Antibody mutations at a tryptophan-centred site on a nitrile hydratase beta subunit domain

A loop tryptophan, flanked by several heavy-chain side chains of the starting antibody Fv, marked this site on a Delftia protein containing a nitrile hydratase beta subunit domain. Structures and outcomes alike were computed by structure prediction, with no assay behind them.

Target: MPAMPIDPTHPKHTVHQRVVAGFAGHWKAHGDKYPQRFRLPPEELYHLDHVMHKGEHPGTMWGVPLDADPNTRGEMIAIDGTVVSIAPADPAPAA

Starting design: VH: EVQLLESGGGVVQPGGSLRLSCAASGFSLYYSMLNWVRQAPGRGLEWVSAIFGVADKMYYADSVKGRFTISRDNSKNTLYLQMNSLRAEDTAVYYCAKHTYEYRDGKRIVKLDYWGQGTLVTVSS VL: DIVMTQSPLSLPVTPGEPASISCRSSQSLIDISGQNKLDWYLQKPGQSPQLLIYLASNRLSGVPDRFSGSGSGTDFTLKISRVEAEDVGVYYCMQSLETKLTFGQGTRLEIK

This is the structural model for those sequences.
Amino acid sequence: MPAMPIDPTHPKHTVHQRVVAGFAGHWKAHGDKYPQRFRLPPEELYHLDHVMHKGEHPGTMWGVPLDADPNTRGEMIAIDGTVVSIAPADPAPAA
Amino acid sequence: EVQLLESGGGVVQPGGSLRLSCAASGFSLYYSMLNWVRQAPGRGLEWVSAIFGVADKMYYADSVKGRFTISRDNSKNTLYLQMNSLRAEDTAVYYCAKHTYEYRDGKRIVKLDYWGQGTLVTVSS
Amino acid sequence: DIVMTQSPLSLPVTPGEPASISCRSSQSLIDISGQNKLDWYLQKPGQSPQLLIYLASNRLSGVPDRFSGSGSGTDFTLKISRVEAEDVGVYYCMQSLETKLTFGQGTRLEIK
Repeated sequence: MPAMPIDPTHPKHTVHQRVVAGFAGHWKAHGDKYPQRFRLPPEELYHLDHVMHKGEHPGTMWGVPLDADPNTRGEMIAIDGTVVSIAPADPAPAA
Repeated sequence: EVQLLESGGGVVQPGGSLRLSCAASGFSLYYSMLNWVRQAPGRGLEWVSAIFGVADKMYYADSVKGRFTISRDNSKNTLYLQMNSLRAEDTAVYYCAKHTYEYRDGKRIVKLDYWGQGTLVTVSS
Repeated sequence: DIVMTQSPLSLPVTPGEPASISCRSSQSLIDISGQNKLDWYLQKPGQSPQLLIYLASNRLSGVPDRFSGSGSGTDFTLKISRVEAEDVGVYYCMQSLETKLTFGQGTRLEIK
């Protein structure tokens, strides 16, 4: 059976998990190759930089740039230029 | 700071087994690609195996495939190499080594720049 | 497998004189982004390998500027403009185009 794609919008995914899921989907779809870049809301990028691993260059992950973009909810630009959403699920109604 | 410390080497008879450890500090092993590279006495370097834990990917040189198993324990931040059916040609110092990454001038850059001190495995009768 | 061939295998050098080490690959090391996936290492006596040059020509931070790398495709050169005593050891080229890394045989640089 083909491997199921990773769903970057699954509930409980942090921005870190959504970016990792983007990489995993890209590796599967593109022979273990790396995407061109990610575009994230500025607040999410700030948060992600706080949780990134030591030894990673700031504003990148595994050598792939993470760009701030106030007009997106989260996108990955694939190696072929295809735009893939990694936006979070819509928020639940306030309690 | 990034540090890698190998252990578990020793003397073992042909056909025997040994498990090497590489204790990692200063980074998350799960989110890193780690390699085992070996060097027989007086000889050059030979890549053995790699693991990229987050990707659930393990890689092996043809010379060790089916005999060696690379694995990790995330709670101990430790990489392992289980070596079975050992042969004289497996005698070597075994290093673990870590990639680092950056993005510069529009290009993704990958370096293999952190190495442990190595641990000696001797396979002899 | 990508075969890496170094020459010479032994290189005696008088201190203060230049040294040159050749590395040839069995296939082009240029990746899809146009980078040469060729690195140079020094292993000093009793030590682990240390990275000197990455992507054919880039010095790692802290490596003296007397070390330089050049070449493209299948033919690469490491040069030391003036050899010093601390440069003694074995030099390896390595390809990283594939996940299966392969190394040259090593060039032993000695003072003499």

HC and LC denote the antibody's heavy and light chains, each numbered sequentially. Every trial was made from and compared with the template, the best design up to that point.

Trial 1. LC Ser33→Asp replaced a CDR-L1 residue with no steady target contact. The predicted effect on binding was an improvement, and this became the template. The aspartate made no steady contact either, but target Lys33 gained a salt bridge with LC Asp31 and a backbone hydrogen bond with LC Leu97. Added negative charge may have favored that lysine's approach.

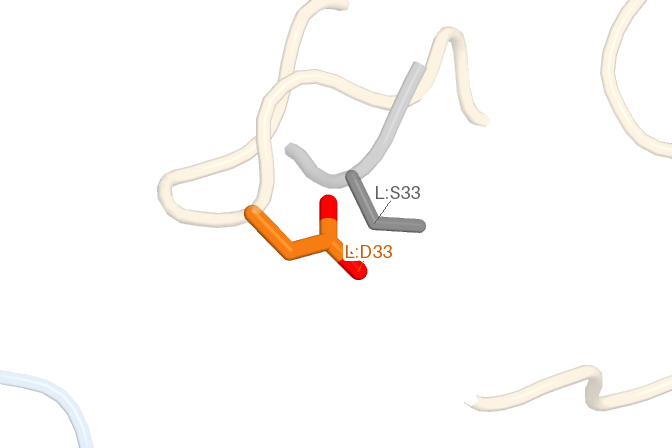
LC Ser33→Asp, old side chain gray and new orange, with no target residue (blue in other close-ups) near enough to draw. Here and below, any dashes link polar atoms that lie close in one sampled model; some don't hold up in repeat predictions, and the text doesn't count them.

Trial 2. HC Phe52→Met, in CDR-H2, came with HC Tyr101→Phe, in CDR-H3. Both old rings lay against target Trp62, and Phe52 also met target Trp27. Predicted binding improved, and both mutations were carried forward. Those contacts persisted, while HC Met52 added target Tyr34 and HC Lys57 reached target Trp27. Flexible methionine may have fitted better among the aromatics, though neither mutation was tested alone.

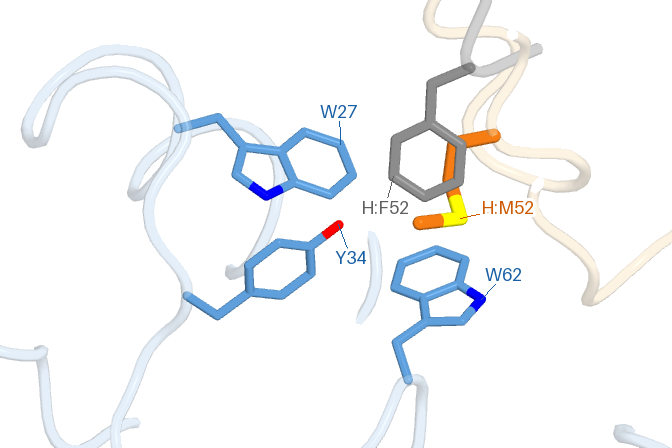
HC Phe52→Met with target Trp27, Tyr34 and Trp62.

Trial 3. HC Tyr31→Trp was paired with HC Tyr59→Glu. Tyr31, in CDR-H1, touched target His16, Met52 and Met61 and made a backbone hydrogen bond to target Trp62; Tyr59, in CDR-H2, rested on target Asp32. Applied to the template, the pair was neutral for modelled binding. Tryptophan preserved the tyrosine's contacts. The glutamate put like charges together and HC Met52 left target Tyr34, with little apparent net cost.

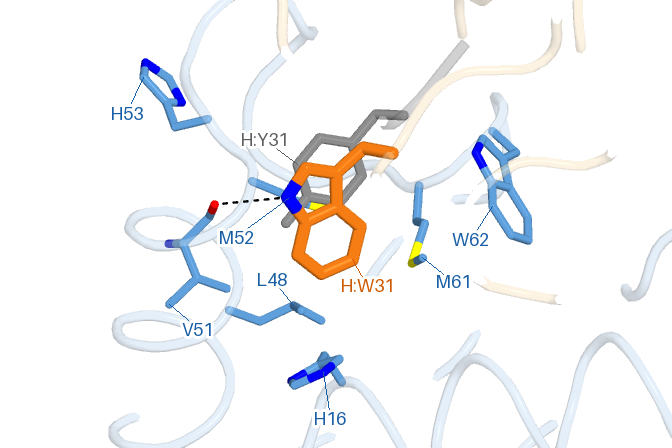
HC Tyr31→Trp with target His16, Met52, Met61 and Trp62.

Trial 4. HC Phe101→Lys and LC Ile32→Phe replaced residues touching target Trp62 and Ile79, respectively. The Fv was now predicted to bind far less readily. No reliable pose emerged, so contacts could not be read. Burying a charge beside the tryptophan was a plausible cause, but the LC mutation may have contributed.

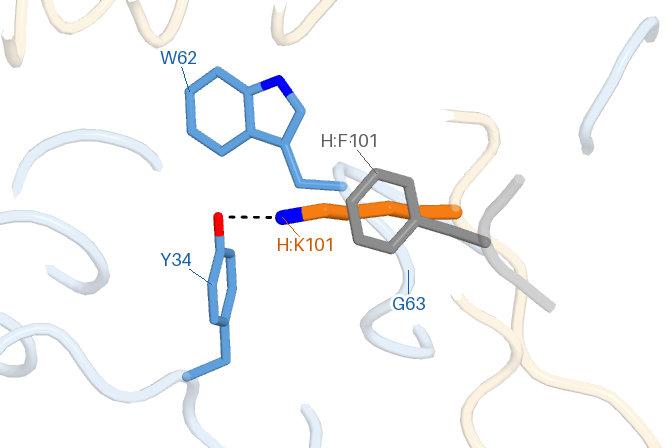
HC Phe101→Lys with target Tyr34, Trp62 and Gly63.

Trial 5. HC Lys57→His and HC Tyr59→Trp altered the two CDR-H2 residues at target Asp32, where the lysine formed a salt bridge while also touching target Trp27. The computed verdict was impairment. Both new rings met Trp27, and the tryptophan hydrogen-bonded to Asp32, but the salt bridge vanished. HC Met52 lost target Tyr34, and the LC traded its trial 1 bonds for others through Glu98 and Thr99. The new contacts apparently could not replace the old charge pairs.

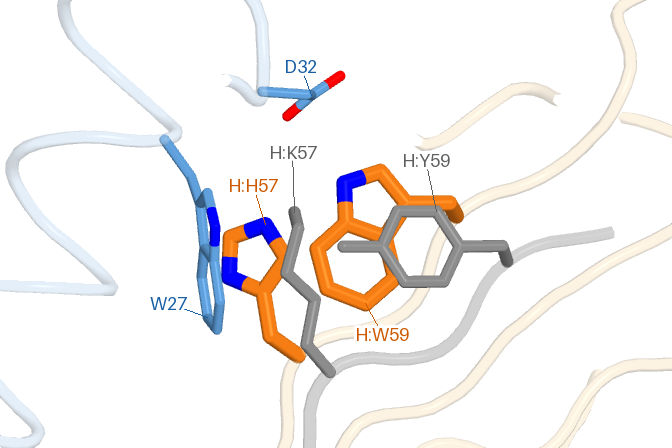
HC Lys57→His and HC Tyr59→Trp with target Trp27 and Asp32.

Trial 6. LC Thr99→Arg changed a CDR-L3 residue that only grazed target Asp32. The variant was predicted to keep the template's affinity. HC Tyr59 gained a hydrogen bond to Asp32, but the arginine itself remained peripheral and formed no salt bridge.

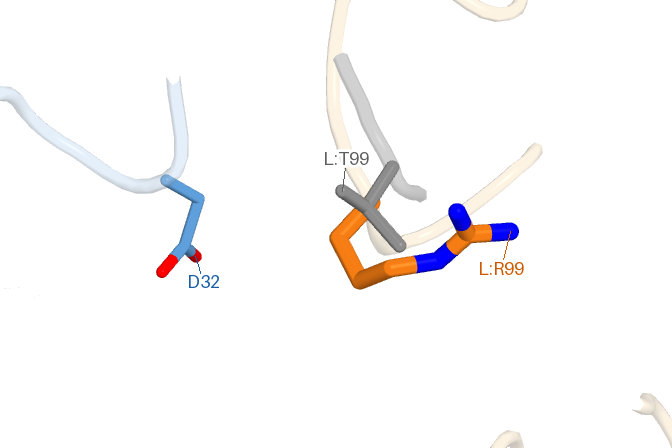
LC Thr99→Arg with target Asp32.

Trial 7. LC Ile32→Asp removed a hydrophobic side chain from beside target Ile79. Its modelled effect on binding was neutral. The aspartate touched target Ile79 and Lys33, while LC Leu97 lost its backbone hydrogen bond. This position evidently did not need to be hydrophobic.

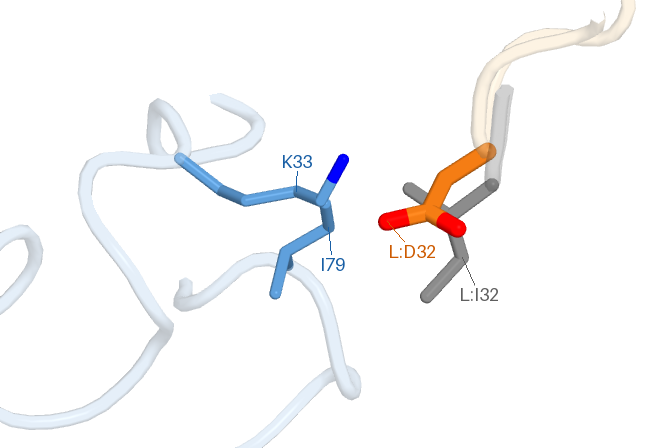
LC Ile32→Asp with target Lys33 and Ile79.

Trial 8. HC Tyr31→Val and LC Ile32→Met replaced the ring spanning target His16, Met52 and Met61 and the side chain at target Ile79. Predicted binding suffered. The methionine retained Ile79, and HC Glu102 met target His57. Valine kept target Met52 and the backbone hydrogen bond but lost His16 and Met61, making its shorter reach the likelier cause.

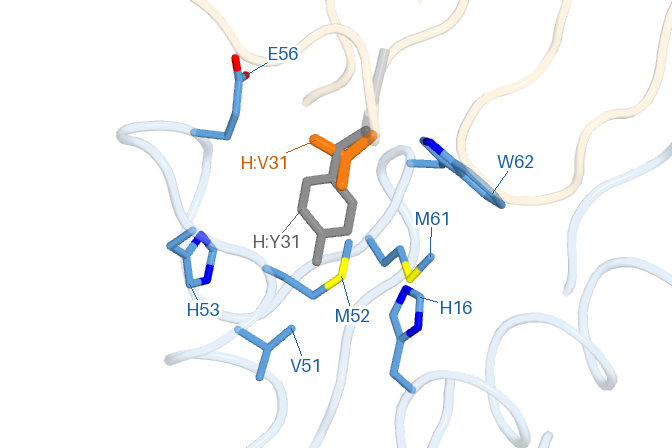
HC Tyr31→Val with target His16, Met52, Met61 and Trp62.

Trial 9. HC Ser28→Arg, at a CDR-H1 residue brushing target His53, accompanied LC Ile32→Leu, at target Ile79. Together they were binding-neutral in the prediction. Leucine kept the Ile79 contact. Arginine hydrogen-bonded to the backbone of target Met52 but approached target Lys54, where repulsion may have offset the gain.

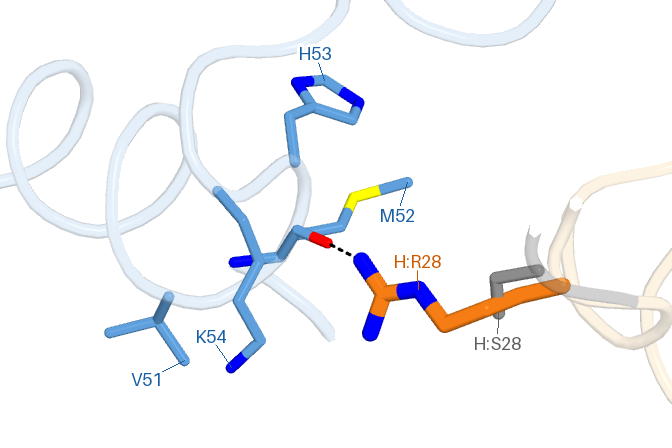
HC Ser28→Arg with target Met52, His53 and Lys54.

Trial 10. HC Tyr59→Arg and LC Leu97→Tyr changed a residue resting on target Asp32 and one bonded through the backbone to target Lys33. The Fv was expected to bind as before. The backbone bond survived, the arginine formed a salt bridge with Asp32, and HC Lys57 and LC Thr99 added contacts there. HC Tyr103 also hydrogen-bonded to target Arg37. With Lys57 already pairing the aspartate, another positive charge perhaps added little.

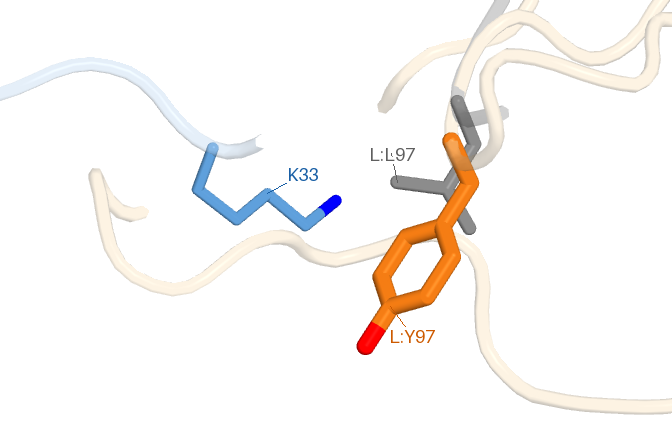
LC Leu97→Tyr with target Lys33.

Trial 11. LC Thr99→Met revisited the residue at the fringe of target Asp32. The computed verdict was no change. Methionine made no steady contact, again suggesting that this position contributed little.

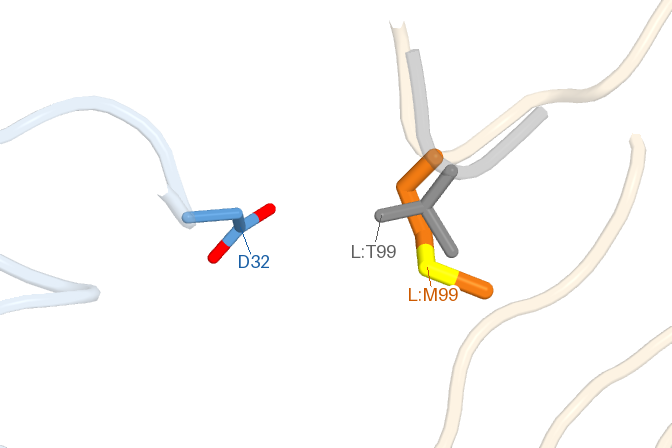
LC Thr99→Met with target Asp32.

Trial 12. HC Phe101→Leu and LC Ile32→Leu altered the contacts with target Trp62 and Ile79. The variant was predicted to lose affinity, although both contacts remained. Since the same LC mutation had been tolerated in trial 9, suspicion fell on the HC leucine, which offered the tryptophan no flat aromatic face.

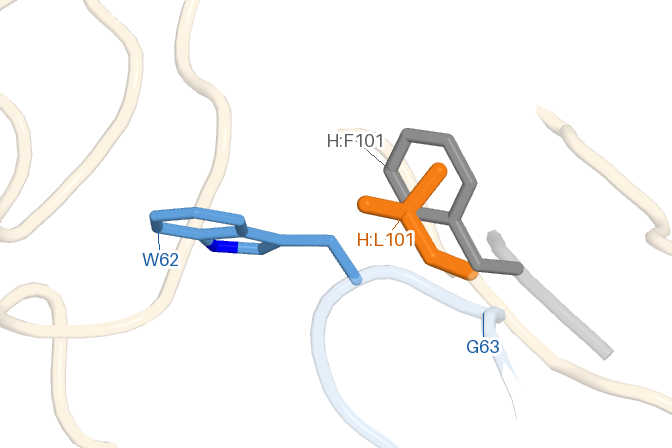
HC Phe101→Leu with target Trp62 and Gly63.

Trial 13. HC Phe101→Tyr restored the original residue against target Trp62, alongside LC Ile32→Phe at target Ile79. The predicted effect was a reduction in binding. Both rings kept their partners, but HC Met52 lost target Tyr34. The hydroxyl may have disturbed a tight hydrophobic cluster, consistent with trial 2, although the bulkier LC residue could not be excluded.

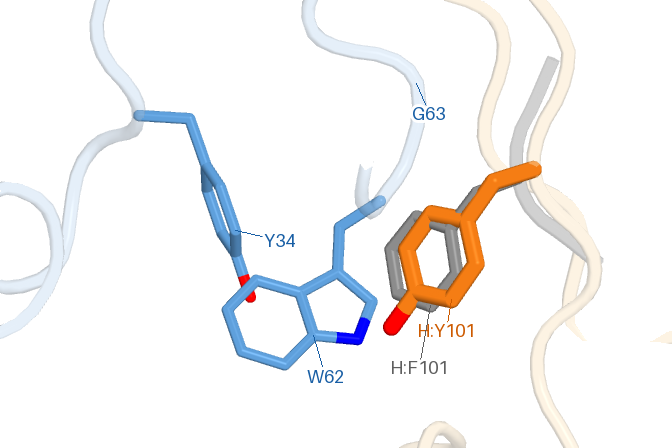
HC Phe101→Tyr with target Tyr34, Trp62 and Gly63.

Trial 14. HC Leu29→Phe changed a CDR-H1 residue without steady target contact, and HC Ala55→Val a CDR-H2 residue against target Trp27. Modelled binding improved, and both joined the template. Neither gained a partner, so the contacts left the result unexplained. Valine may have covered Trp27 more fully, or phenylalanine may have braced its loop.

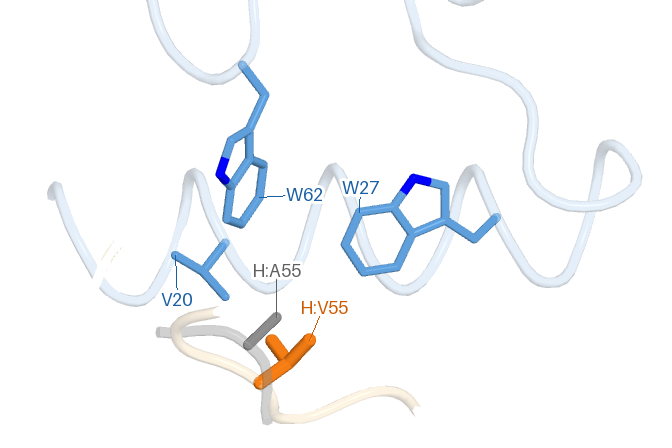
HC Ala55→Val with target Val20, Trp27 and Trp62.

Trial 15. HC Tyr103→Phe, in CDR-H3 against target Pro65, came with LC Leu97→Ile, at the backbone bond to target Lys33. The pair was neutral for predicted binding. Both interactions persisted, presumably because neither needed the hydroxyl or a particular LC side chain.

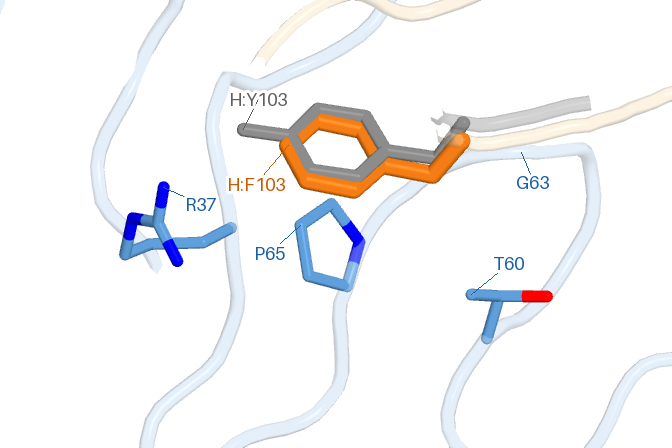
HC Tyr103→Phe with target Arg37, Gly63 and Pro65.

Trial 16. HC Tyr31→Phe and HC Phe101→Ile altered two neighbors of target Trp62; in this template, Tyr31 also hydrogen-bonded to target His16. The Fv was now predicted to bind far less readily. Both residues kept their packing partners, but the His16 hydrogen bond disappeared and HC Met52 lost target Tyr34. The missing hydroxyl and missing ring may both have mattered.

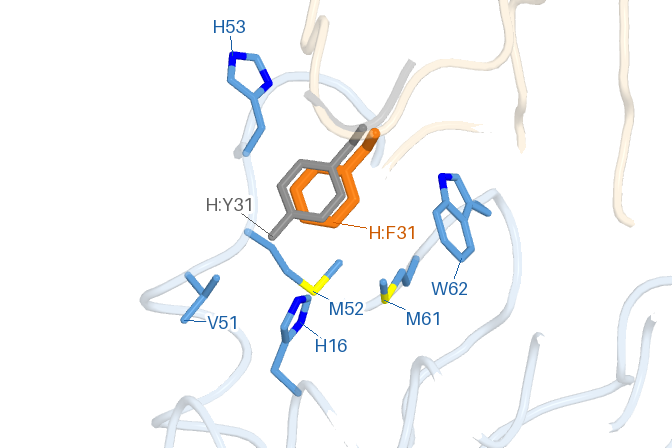
HC Tyr31→Phe with target His16, Met52, Met61 and Trp62.

Trial 17. HC Arg104→Ser shortened a CDR-H3 residue with no steady target contact. The computed verdict was no change. Serine also stayed clear of the target, and HC Phe101 gained a backbone hydrogen bond to target His57. The charge appeared dispensable.

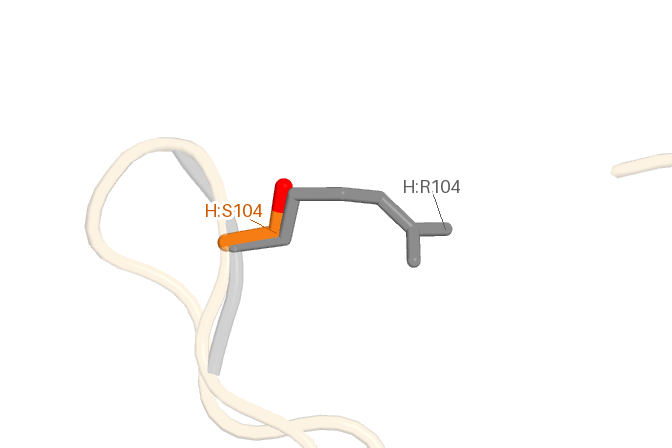
HC Arg104→Ser, with no target residue near enough to draw.

The best design was the trial 14 template, carrying LC Ser33→Asp and HC Leu29→Phe, Phe52→Met, Ala55→Val and Tyr101→Phe. It was predicted to bind far better than the start, with a confidently modelled interface.

Final design: VH: EVQLLESGGGVVQPGGSLRLSCAASGFSFYYSMLNWVRQAPGRGLEWVSAIMGVVDKMYYADSVKGRFTISRDNSKNTLYLQMNSLRAEDTAVYYCAKHTFEYRDGKRIVKLDYWGQGTLVTVSS VL: DIVMTQSPLSLPVTPGEPASISCRSSQSLIDIDGQNKLDWYLQKPGQSPQLLIYLASNRLSGVPDRFSGSGSGTDFTLKISRVEAEDVGVYYCMQSLETKLTFGQGTRLEIK

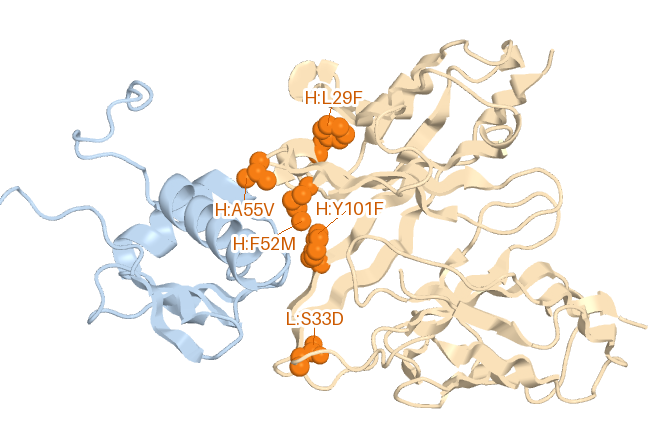
The final complex, target pale blue and binder pale orange, with side chains that differ from the start as orange spheres.

Overall, the predictions favored close hydrophobic packing around target Trp62 and Trp27: phenylalanine at HC 101, methionine at HC 52 and valine at HC 55, although these arrived in paired mutations. They also favored a large aromatic at HC 31 to span target His16, Met52 and Met61. HC Val54, against target Val20 and Trp62, and HC Arg108, against target Tyr34 and Gly63 and bonded to the Trp62 backbone, were never varied.

At the polar edge, the favored arrangement paired HC Lys57 with target Asp32 and LC Asp31 with target Lys33, supported by aspartate at LC 33. Extra polar contacts around Asp32 brought no predicted gain, while HC 28, 59 and 104 and LC 97 and 99 tolerated varied chemistry. The predictions argued for avoiding a charged or aliphatic residue at HC 101, a small one at HC 31, and loss of the HC Lys57 salt bridge.